# A nanobody against a stress-response A/B barrel protein

The target was a stress-response A/B barrel domain-containing protein from the DPANN group.

Target sequence: MYIHIALFKWKQNVTTAQIKKTLQSIKKLKTKIKGVTSIYCGKNVHKMAKGFTHGAVIIAENKSALTSYRKHVDHIQIAETVIATTKDGLGFDFEDSQI

Starting nanobody, numbered sequentially along the chain: QVQLVESGGGLVQPGGSLRLSCAASGFTDDDSVYGWFRQDPGKEREFVAALFLIGSVTAYADSVKGRFTISRDNAKNTLYLQMNNPKPEDTAVYYCARSSLDGLFVFARDVDYWGQGTQVTVSS

Modelled complex:
Amino acid sequence: MYIHIALFKWKQNVTTAQIKKTLQSIKKLKTKIKGVTSIYCGKNVHKMAKGFTHGAVIIAENKSALTSYRKHVDHIQIAETVIATTKDGLGFDFEDSQI
Amino acid sequence: QVQLVESGGGLVQPGGSLRLSCAASGFTDDDSVYGWFRQDPGKEREFVAALFLIGSVTAYADSVKGRFTISRDNAKNTLYLQMNNPKPEDTAVYYCARSSLDGLFVFARDVDYWGQGTQVTVSS
């Protein structure tokens, strides 16, 4: 099981409506990509946020499914929007395995 | 081996134009992001423009939107930055850059390959 975490720090002029639209577009990718089992998006409620106010978690059966997620044309369009609206972003990928 | 070689830098007047070129070699070209960053002395490299080869999607920094255009000649495997109506604050070393889709390509830390850089100077 492969997990992709994305954290977002938005530009100061980005509205709540723009953020919601972007996160909703990410959630819709679940139904478009075989092997993506879950997508969770939400507002960060932790006090130590360092300006990262929102996140997305993508859960996939394997690495190939995450590759298909990233290459999907709708995801590329979302990436353009993210580039235009964020001042910082953090990606963190891992396999759910014994440590 | 991946290689990126910039050319076309130089002196330009405000309101003029300049086109930067980046010859790329050693890439598979179906899942890459190409782009331009720039750097002032003593500062970190700053994102300027990106081209996602899948879907031919482009993105720009706010400071250059409507003035700069990124494009690619697939036959020559050459990336361009068309700089229209440059301003003095566009003076910098411009770097061609390439990454895979694993990063956002907005931040220098996500870049896999850099060119050597080309100086652009916008006179006042």
């Amino acid at each position: 099981m492969y997990i992709h975490i994305a954290l977002f720090k938005w530009k100061q002029n980005v509205t709540t409506a723009q953020i919601k639209k972007t996160l909703q577009s990410i959630k819709k990718l679940k139904t478009k990509i075989k092997g993506v089992t879950s997508i969770y998006c939400g507002k960060n409620v932790h006090k130590m946020a360092k300006g990262f106010t929102h996140g997305a978690v993508i859960i996939a059966e394997n690495k190939s499914a995450l590759t298909s997620y990233r290459k999907h044309v709708d995801h590329i369009q979302i990436a353009e929007t993210v580039i235009a609206t964020t001042k910082d972003g953090l990606g963190f990928d891992f396999e759910d395995s014994q440590i | 081996q991946v290689q990126l070689v910039e050319s076309g830098g130089g002196l330009v007047q405000p309101g003029g134009s300049l086109r930067l070129s980046c010859a790329a070699s050693g890439f598979t070209d179906d899942d890459s992001v190409y782009g331009w960053f720039r750097q002032d002395p003593g500062k970190e490299r700053e994102f300027v423009a990106a081209l996602f080869l899948i879907g031919s999607v482009t993105a720009y920094a706010d400071s250059v939107k409507g003035r700069f255009t990124i494009s690619r000649d697939n036959a020559k495997n050459t990336l361009y930055l068309q700089m229209n109506n440059p301003k003095p604050e566009d003076t910098a070393v411009y770097y061609c850059a390439r990454s895979s889709l694993d990063g956002l390509f907005v931040f220098a830390r996500d870049v896999d390959y850099w060119g050597q850089g080309t100086q652009v100077t916008v006179s006042s």

All structures and binding effects here came from model predictions, and experiments might show something different.

## The CDR3 loop and the target's K87–G89 strand

The first variant combined A59Y in the binder's CDR2 with F107I in CDR3, and was predicted to bind far more weakly than the parent sequence, which at this stage was the starting nanobody. A59 had rested against target I83, while F107 had lain along target K87, D88 and G89. Tyrosine may have been too large for the space beside I83, or isoleucine, which branches close to its backbone, may have fitted the strand poorly. The variant could not be placed reliably on the target, so neither idea could be checked.

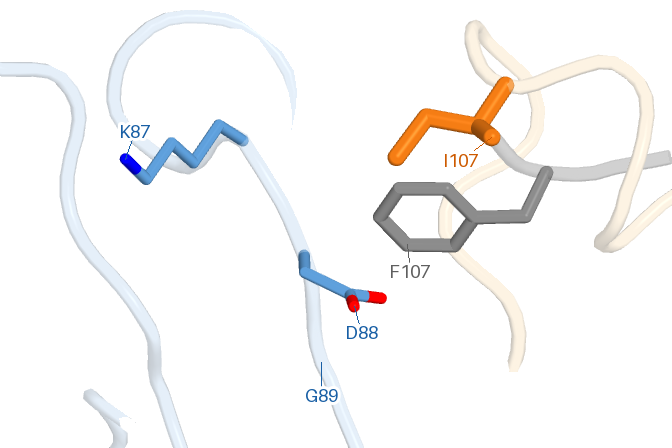
F107I beside target K87, D88 and G89, with the old side chain in gray, the new one in orange and target residues in blue. The close-ups each come from a single predicted structure, whose polar contacts are dashed; a bond that most other predictions lack is treated as absent in the text.

After Y34M and L104I, the binder showed about the same predicted affinity as the parent sequence. Position 34, in CDR1, made no lasting contact with either side chain. In CDR3, I104 kept leucine's contact with target V82 and also reached G89, while a salt bridge between binder D62 and target K11 disappeared. These changes may have offset each other, or each may have mattered little.

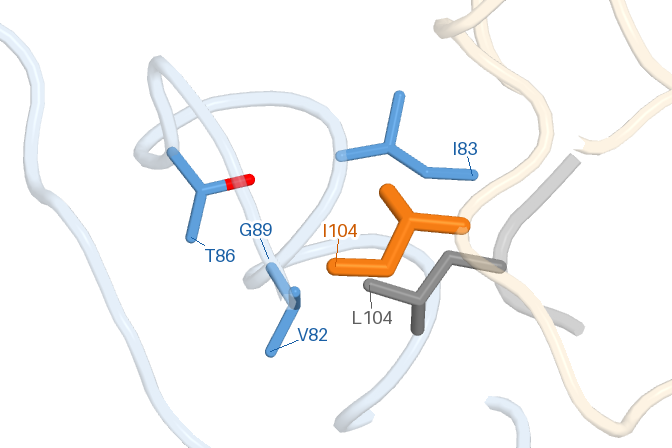
L104I with target V82, I83, T86 and G89.

Predicted binding strength for the variant with F107W and R109A was lower than for the parent sequence. Binder R109 had formed a salt bridge with target D88 and a hydrogen bond to the backbone of G89, and an alanine side chain can do neither. Tryptophan also put a larger ring against the same strand. No dependable bound arrangement emerged, and either replacement could have been responsible.

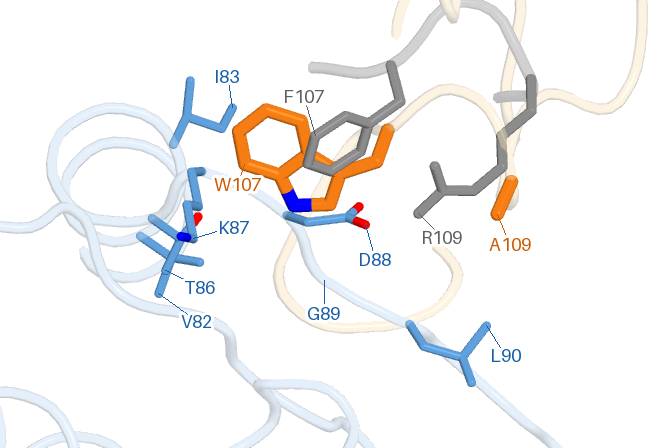
F107W and R109A with target V82, I83 and T86 through L90.

The variant carrying I54T and F107Y was also expected to bind more weakly than the parent sequence. I54, in CDR2, had touched K71 and I76 on the target's helical surface, and threonine offered less hydrocarbon to cover them. Tyrosine added a hydroxyl to the ring at 107, and such a group is costly to bury without a partner. Both were plausible costs, but the variant's placement was too uncertain to distinguish them.

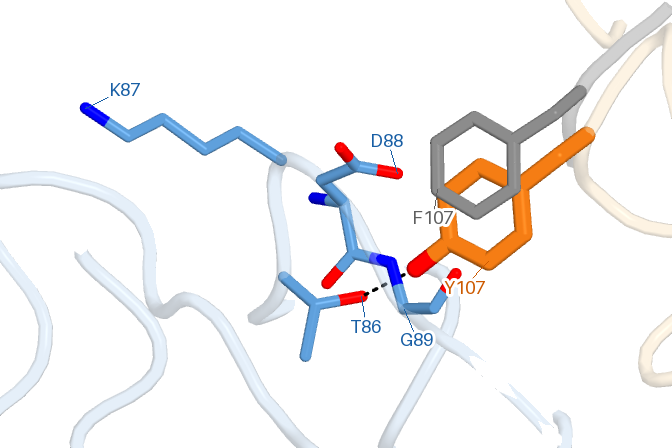
F107Y with target T86, K87, D88 and G89.

## Binder positions 101, 106 and 109

With V106I alone, computed affinity stayed about level with that of the parent sequence. Valine and isoleucine both leaned on target I83. The site apparently had room for an extra carbon, but the longer side chain found no new partner.

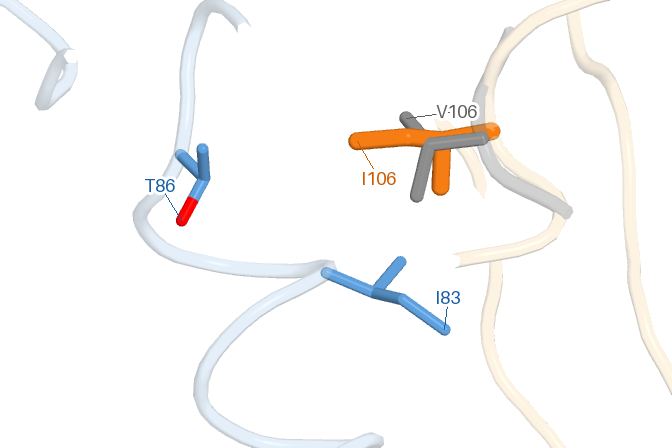
V106I with target I83 and T86.

Modelled binding for the variant with L101K and V106D fell below that of the parent sequence. Binder L101 had nestled against target R70, K71 and I76, and V106 against I83. Both replacements put a charge where a hydrophobic side chain had been, and the model no longer settled on a convincing complex. Aspartate was probably a poor neighbour for I83, since a carboxylate gives up water there and gets no polar partner from isoleucine, but its effect was not isolated.

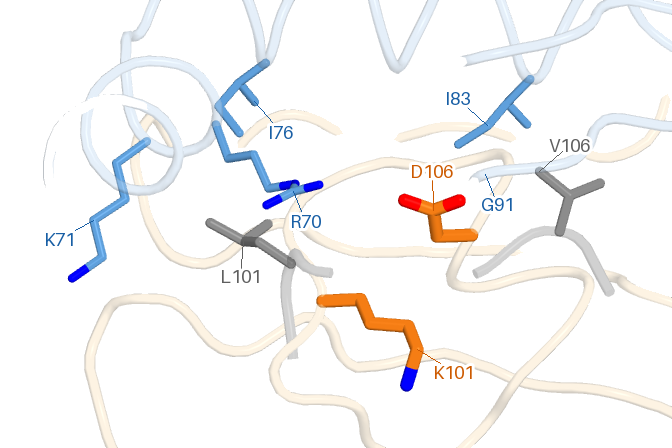
L101K and V106D, laid onto the earlier design's pose, with target R70, K71, I76, I83 and G91.

L101K on its own was likewise predicted to bind more weakly than the parent sequence. This variant also lacked a reliable placement, so the lysine was enough to do harm without V106D. Leucine could lie against the hydrocarbon stems of target R70 and K71, whereas lysine brought another positive charge toward their positive tips. Repulsion was a reasonable explanation.

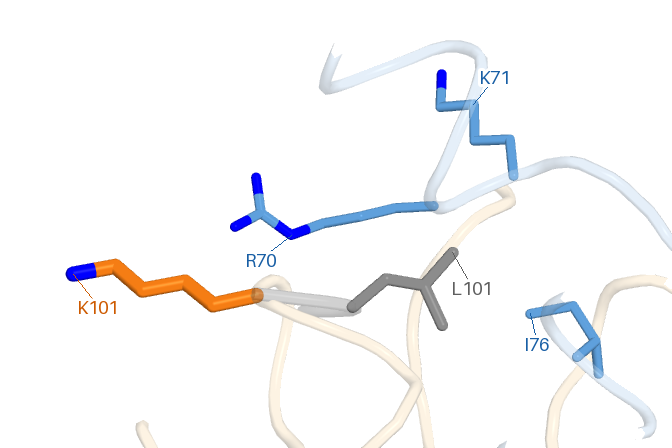
L101K, laid onto the earlier design's pose, with target R70, K71 and I76.

After R109T, the binder showed a predicted loss of affinity relative to the parent sequence, and its position on the target became uncertain. Threonine is polar, but it is short and uncharged, so it could not reproduce arginine's salt bridge to target D88 and was unlikely to reach the G89 backbone. This single replacement suggested that length and positive charge mattered at 109.

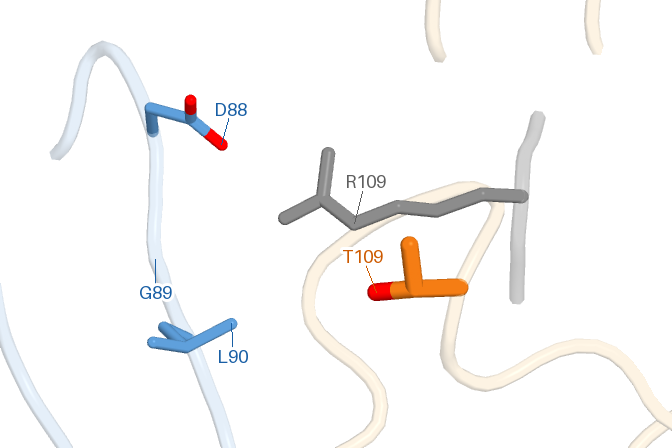
R109T with target D88, G89 and L90.

Computed binding strength for the L101M variant was about level with the parent sequence. Methionine held none of leucine's contacts with target R70, K71 and I76 consistently, although binder A59 picked up a contact with target E80. Leucine's packing therefore seemed dispensable, which supported the inference that lysine's trouble had been its charge.

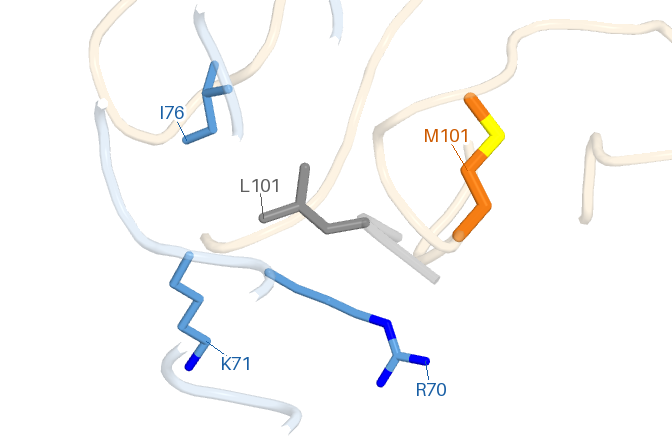
L101M with target R70, K71 and I76.

Against the parent sequence, the variant with L101A and F107Y was predicted to bind less tightly. Alanine removed most of the side chain facing target R70, K71 and I76, and tyrosine again altered the ring along K87–G89. No trustworthy complex was obtained. Both variants containing F107Y had now fared poorly, which cast suspicion on it, but each had carried another replacement at the interface.

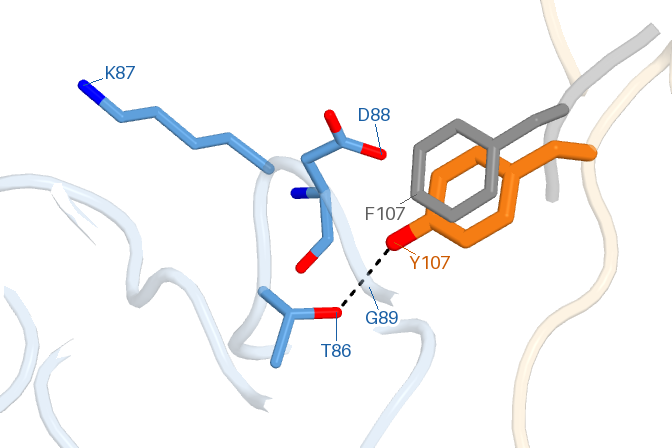
F107Y with target T86, K87, D88 and G89.

## The contacts around target D88

After F107T and R109K, predicted affinity was roughly on a par with the parent sequence. T107 touched only target D88, and K109 merely grazed it, without arginine's salt bridge or backbone hydrogen bond. The binder shifted on the target, bringing L104 against G89 and V106 against K87 while losing the salt bridge from D62 to target K11. The new packing may have compensated, and lysine's positive charge may still have helped near D88. In this arrangement, neither the aromatic ring nor the arginine was indispensable.

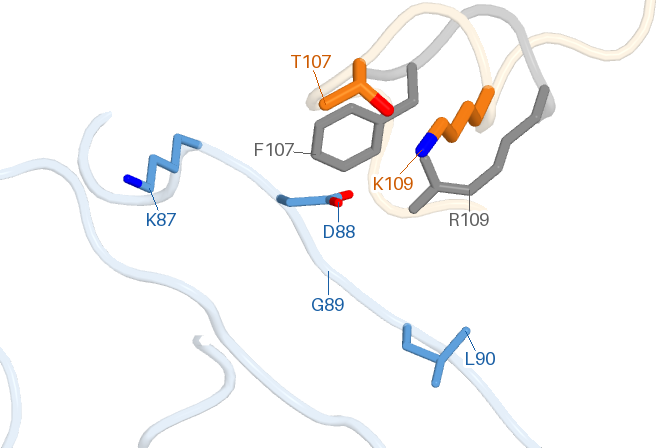
F107T and R109K with target K87, D88, G89 and L90.

Modelled binding for the variant with S99Q and F107L was stronger than for the parent sequence. Position 99, in CDR3, had no persistent target contact before or after. L107 stayed against target D88 and G89 but no longer touched K87, while binder A59 gained contact with target E80 and binder L104 with target I26. A smaller, flexible hydrophobic residue at 107 may have let the loop settle better, or glutamine may have influenced its shape. Credit could not be divided, and both replacements were carried forward in the new parent sequence.

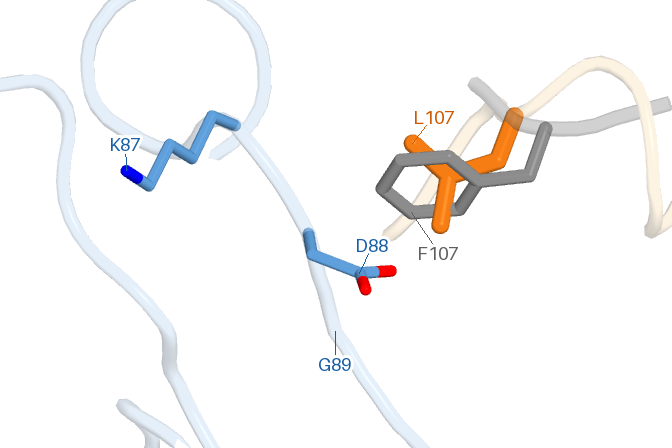
F107L with target K87, D88 and G89.

## CDR3 against the target's helical surface

The variant with L101Y and D102E was predicted to bind about as well as this new parent sequence. Y101 lay against target R70, H75 and I76, lost leucine's contact with K71, and formed hydrogen bonds to H75 and the R70 backbone. E102 preserved the hydrogen bond from its own backbone to R70, which needs no particular side chain. The added hydrogen bonds brought no evident net benefit, perhaps because they replaced comparable bonds to water.

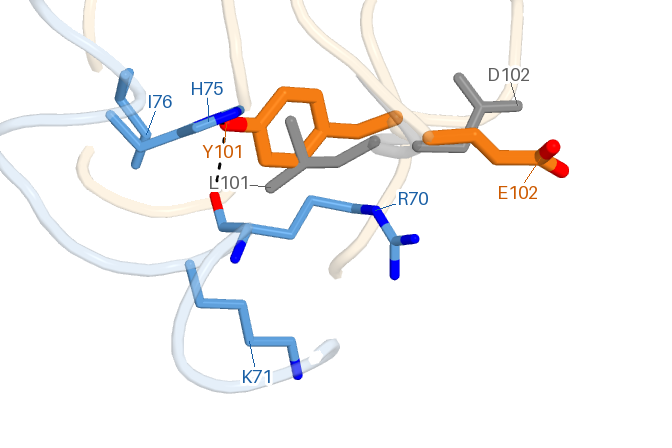
L101Y and D102E with target R70, K71, H75 and I76.

After L101F and L104I, computed affinity dropped below that of the parent sequence. F101 kept contact with target R70 and K71 but lost I76. In this parent, L104 sat among target F8, I26, H75, I78, A79 and V82, a largely hydrophobic pocket, and isoleucine no longer reached F8 or I26. Binder F105 gained contact with target A6, while binder D102 came close to the similarly charged target D93. Reduced packing or that repulsion could have explained the decline.

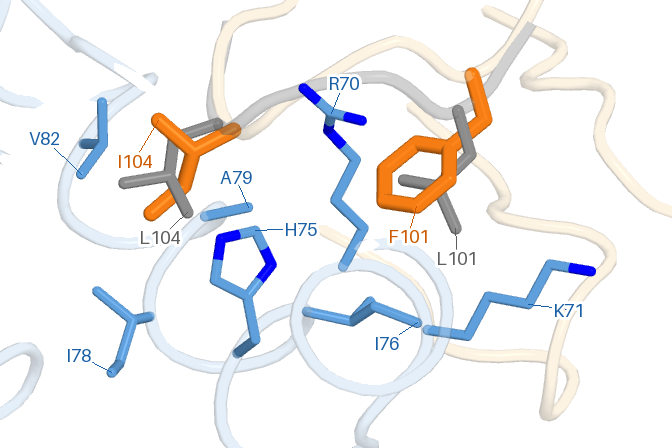
L104I and L101F with target R70, K71, H75, I76, I78, A79 and V82.

Predicted binding strength was also lower than the parent's for the variant with L104I and L107A. Isoleucine again fell short of target F8 and I26, and binder F105 again touched A6. Alanine at 107 had no stable hold on D88 or G89. L104I had been tolerated alongside Y34M in the starting nanobody, so either its cost depended on the surrounding loop or its companion replacements accounted for these later losses.

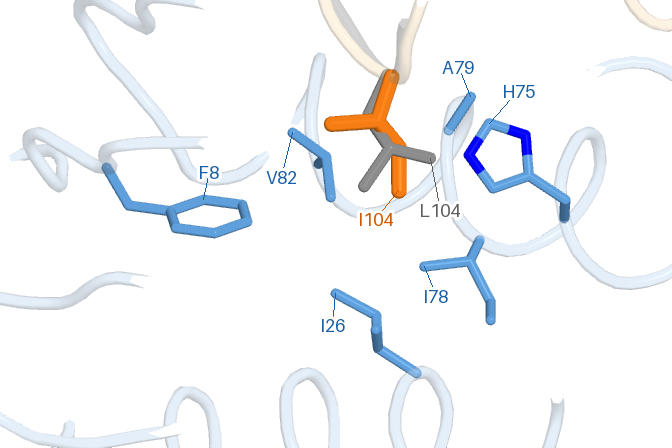
L104I with target F8, I26, H75, I78, A79 and V82.

The variant with L104H alone was expected to bind more weakly than the parent sequence. Histidine gave up leucine's pocket contacts and made a hydrogen bond to target T86 instead. Binder F105 traded target F8 for I83, A59 lost E80, and the D102 backbone lost its bond to R70. A polar ring seemed ill suited to this hydrophobic pocket, and the new hydrogen bond apparently did not repay the wider disruption.

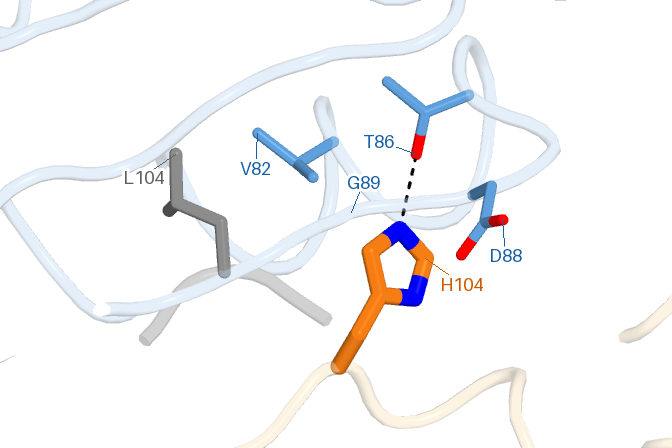
L104H with target V82, T86, D88 and G89, with the old binder laid onto the new pose.

## The margins of the interface

After S32A in CDR1 and S56G in CDR2, the binder showed a predicted gain in affinity over the parent sequence. Neither position engaged the target consistently before or after, so the contacts did not explain the result. An effect on loop shape was possible, since glycine permits backbone angles that serine disfavors. Both replacements were kept in the parent sequence.

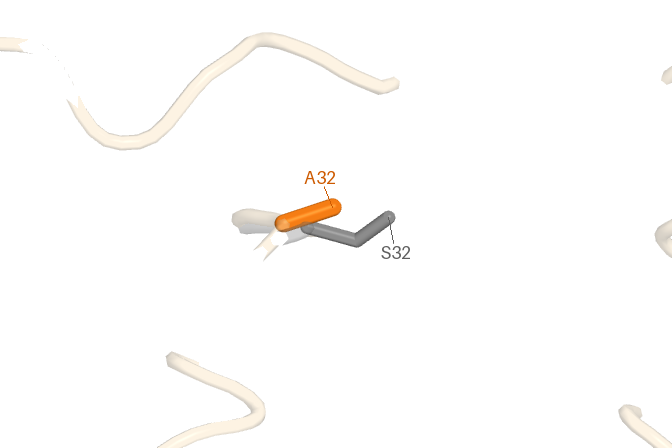
S32A, with no target residue close enough to be drawn.

Modelled binding for the G103T variant was stronger than for that updated parent sequence. In CDR3, glycine had brushed target R70 and H75, whereas threonine brushed H4 and G91. The more telling changes were elsewhere: binder D102 formed a salt bridge with target R70, and V57 gained contact with Q77. Threonine restricts the backbone more than glycine does, and may have steered D102 toward R70. The gain came even though D102 approached the negative target D93 and L104 lost F8 and I26, so those deeper pocket contacts were evidently not essential. G103T was retained.

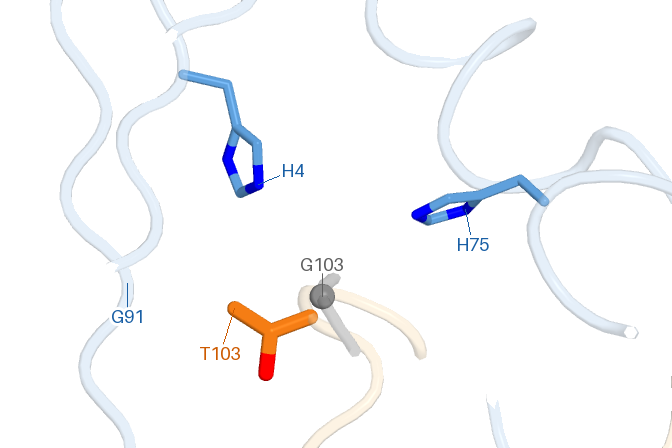
G103T with target H4, H75 and G91.

## The whole interface

The best design overall carried S32A, S56G, S99Q, G103T and F107L. It was predicted to bind far more strongly than the starting nanobody, with a confidently modelled interface.

Final sequence: QVQLVESGGGLVQPGGSLRLSCAASGFTDDDAVYGWFRQDPGKEREFVAALFLIGGVTAYADSVKGRFTISRDNAKNTLYLQMNNPKPEDTAVYYCARQSLDTLFVLARDVDYWGQGTQVTVSS

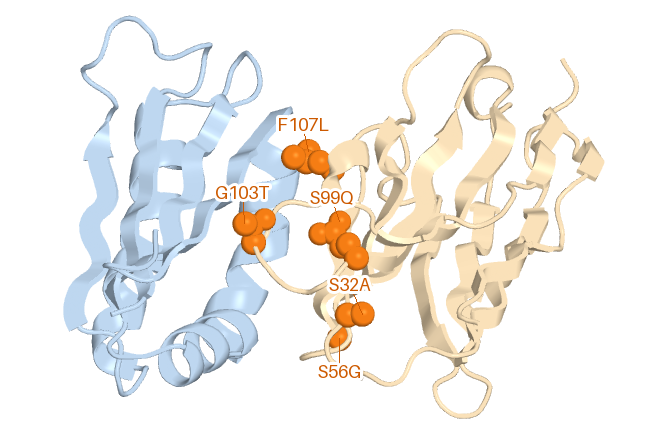
The final complex, with the target in pale blue, the binder in pale orange and side chains that differ from the start as orange spheres.

The predictions favored hydrophobic coverage of the target's helical surface. Binder F47, F52, I54, V57, A59 and V106 together covered target I76, A79 and I83, and either valine or isoleucine served at 106. Leucine was the best-supported choice at 104, against target H75, I78, A79 and V82, with F105 beside it on F8, V82, T86 and G89. Along the D88–G89 strand, the favored combination was leucine at 107, introduced together with Q99, and arginine at 109.

Around this core, the favored design matched the target's charges: binder D31 with K71, D102 with R70, and R109 with D88. Position 101 tolerated some uncharged alternatives to leucine, and threonine was preferred to glycine at 103, probably for its effect on the loop.

The clearest things to avoid, each predicted to weaken binding on its own, were a positive lysine at 101, a polar histidine at 104 and a short, neutral threonine at 109. Tyrosine at 59, aspartate at 106 and larger aromatic rings at 107 also appeared only in variants with weaker predicted binding, although always alongside another replacement.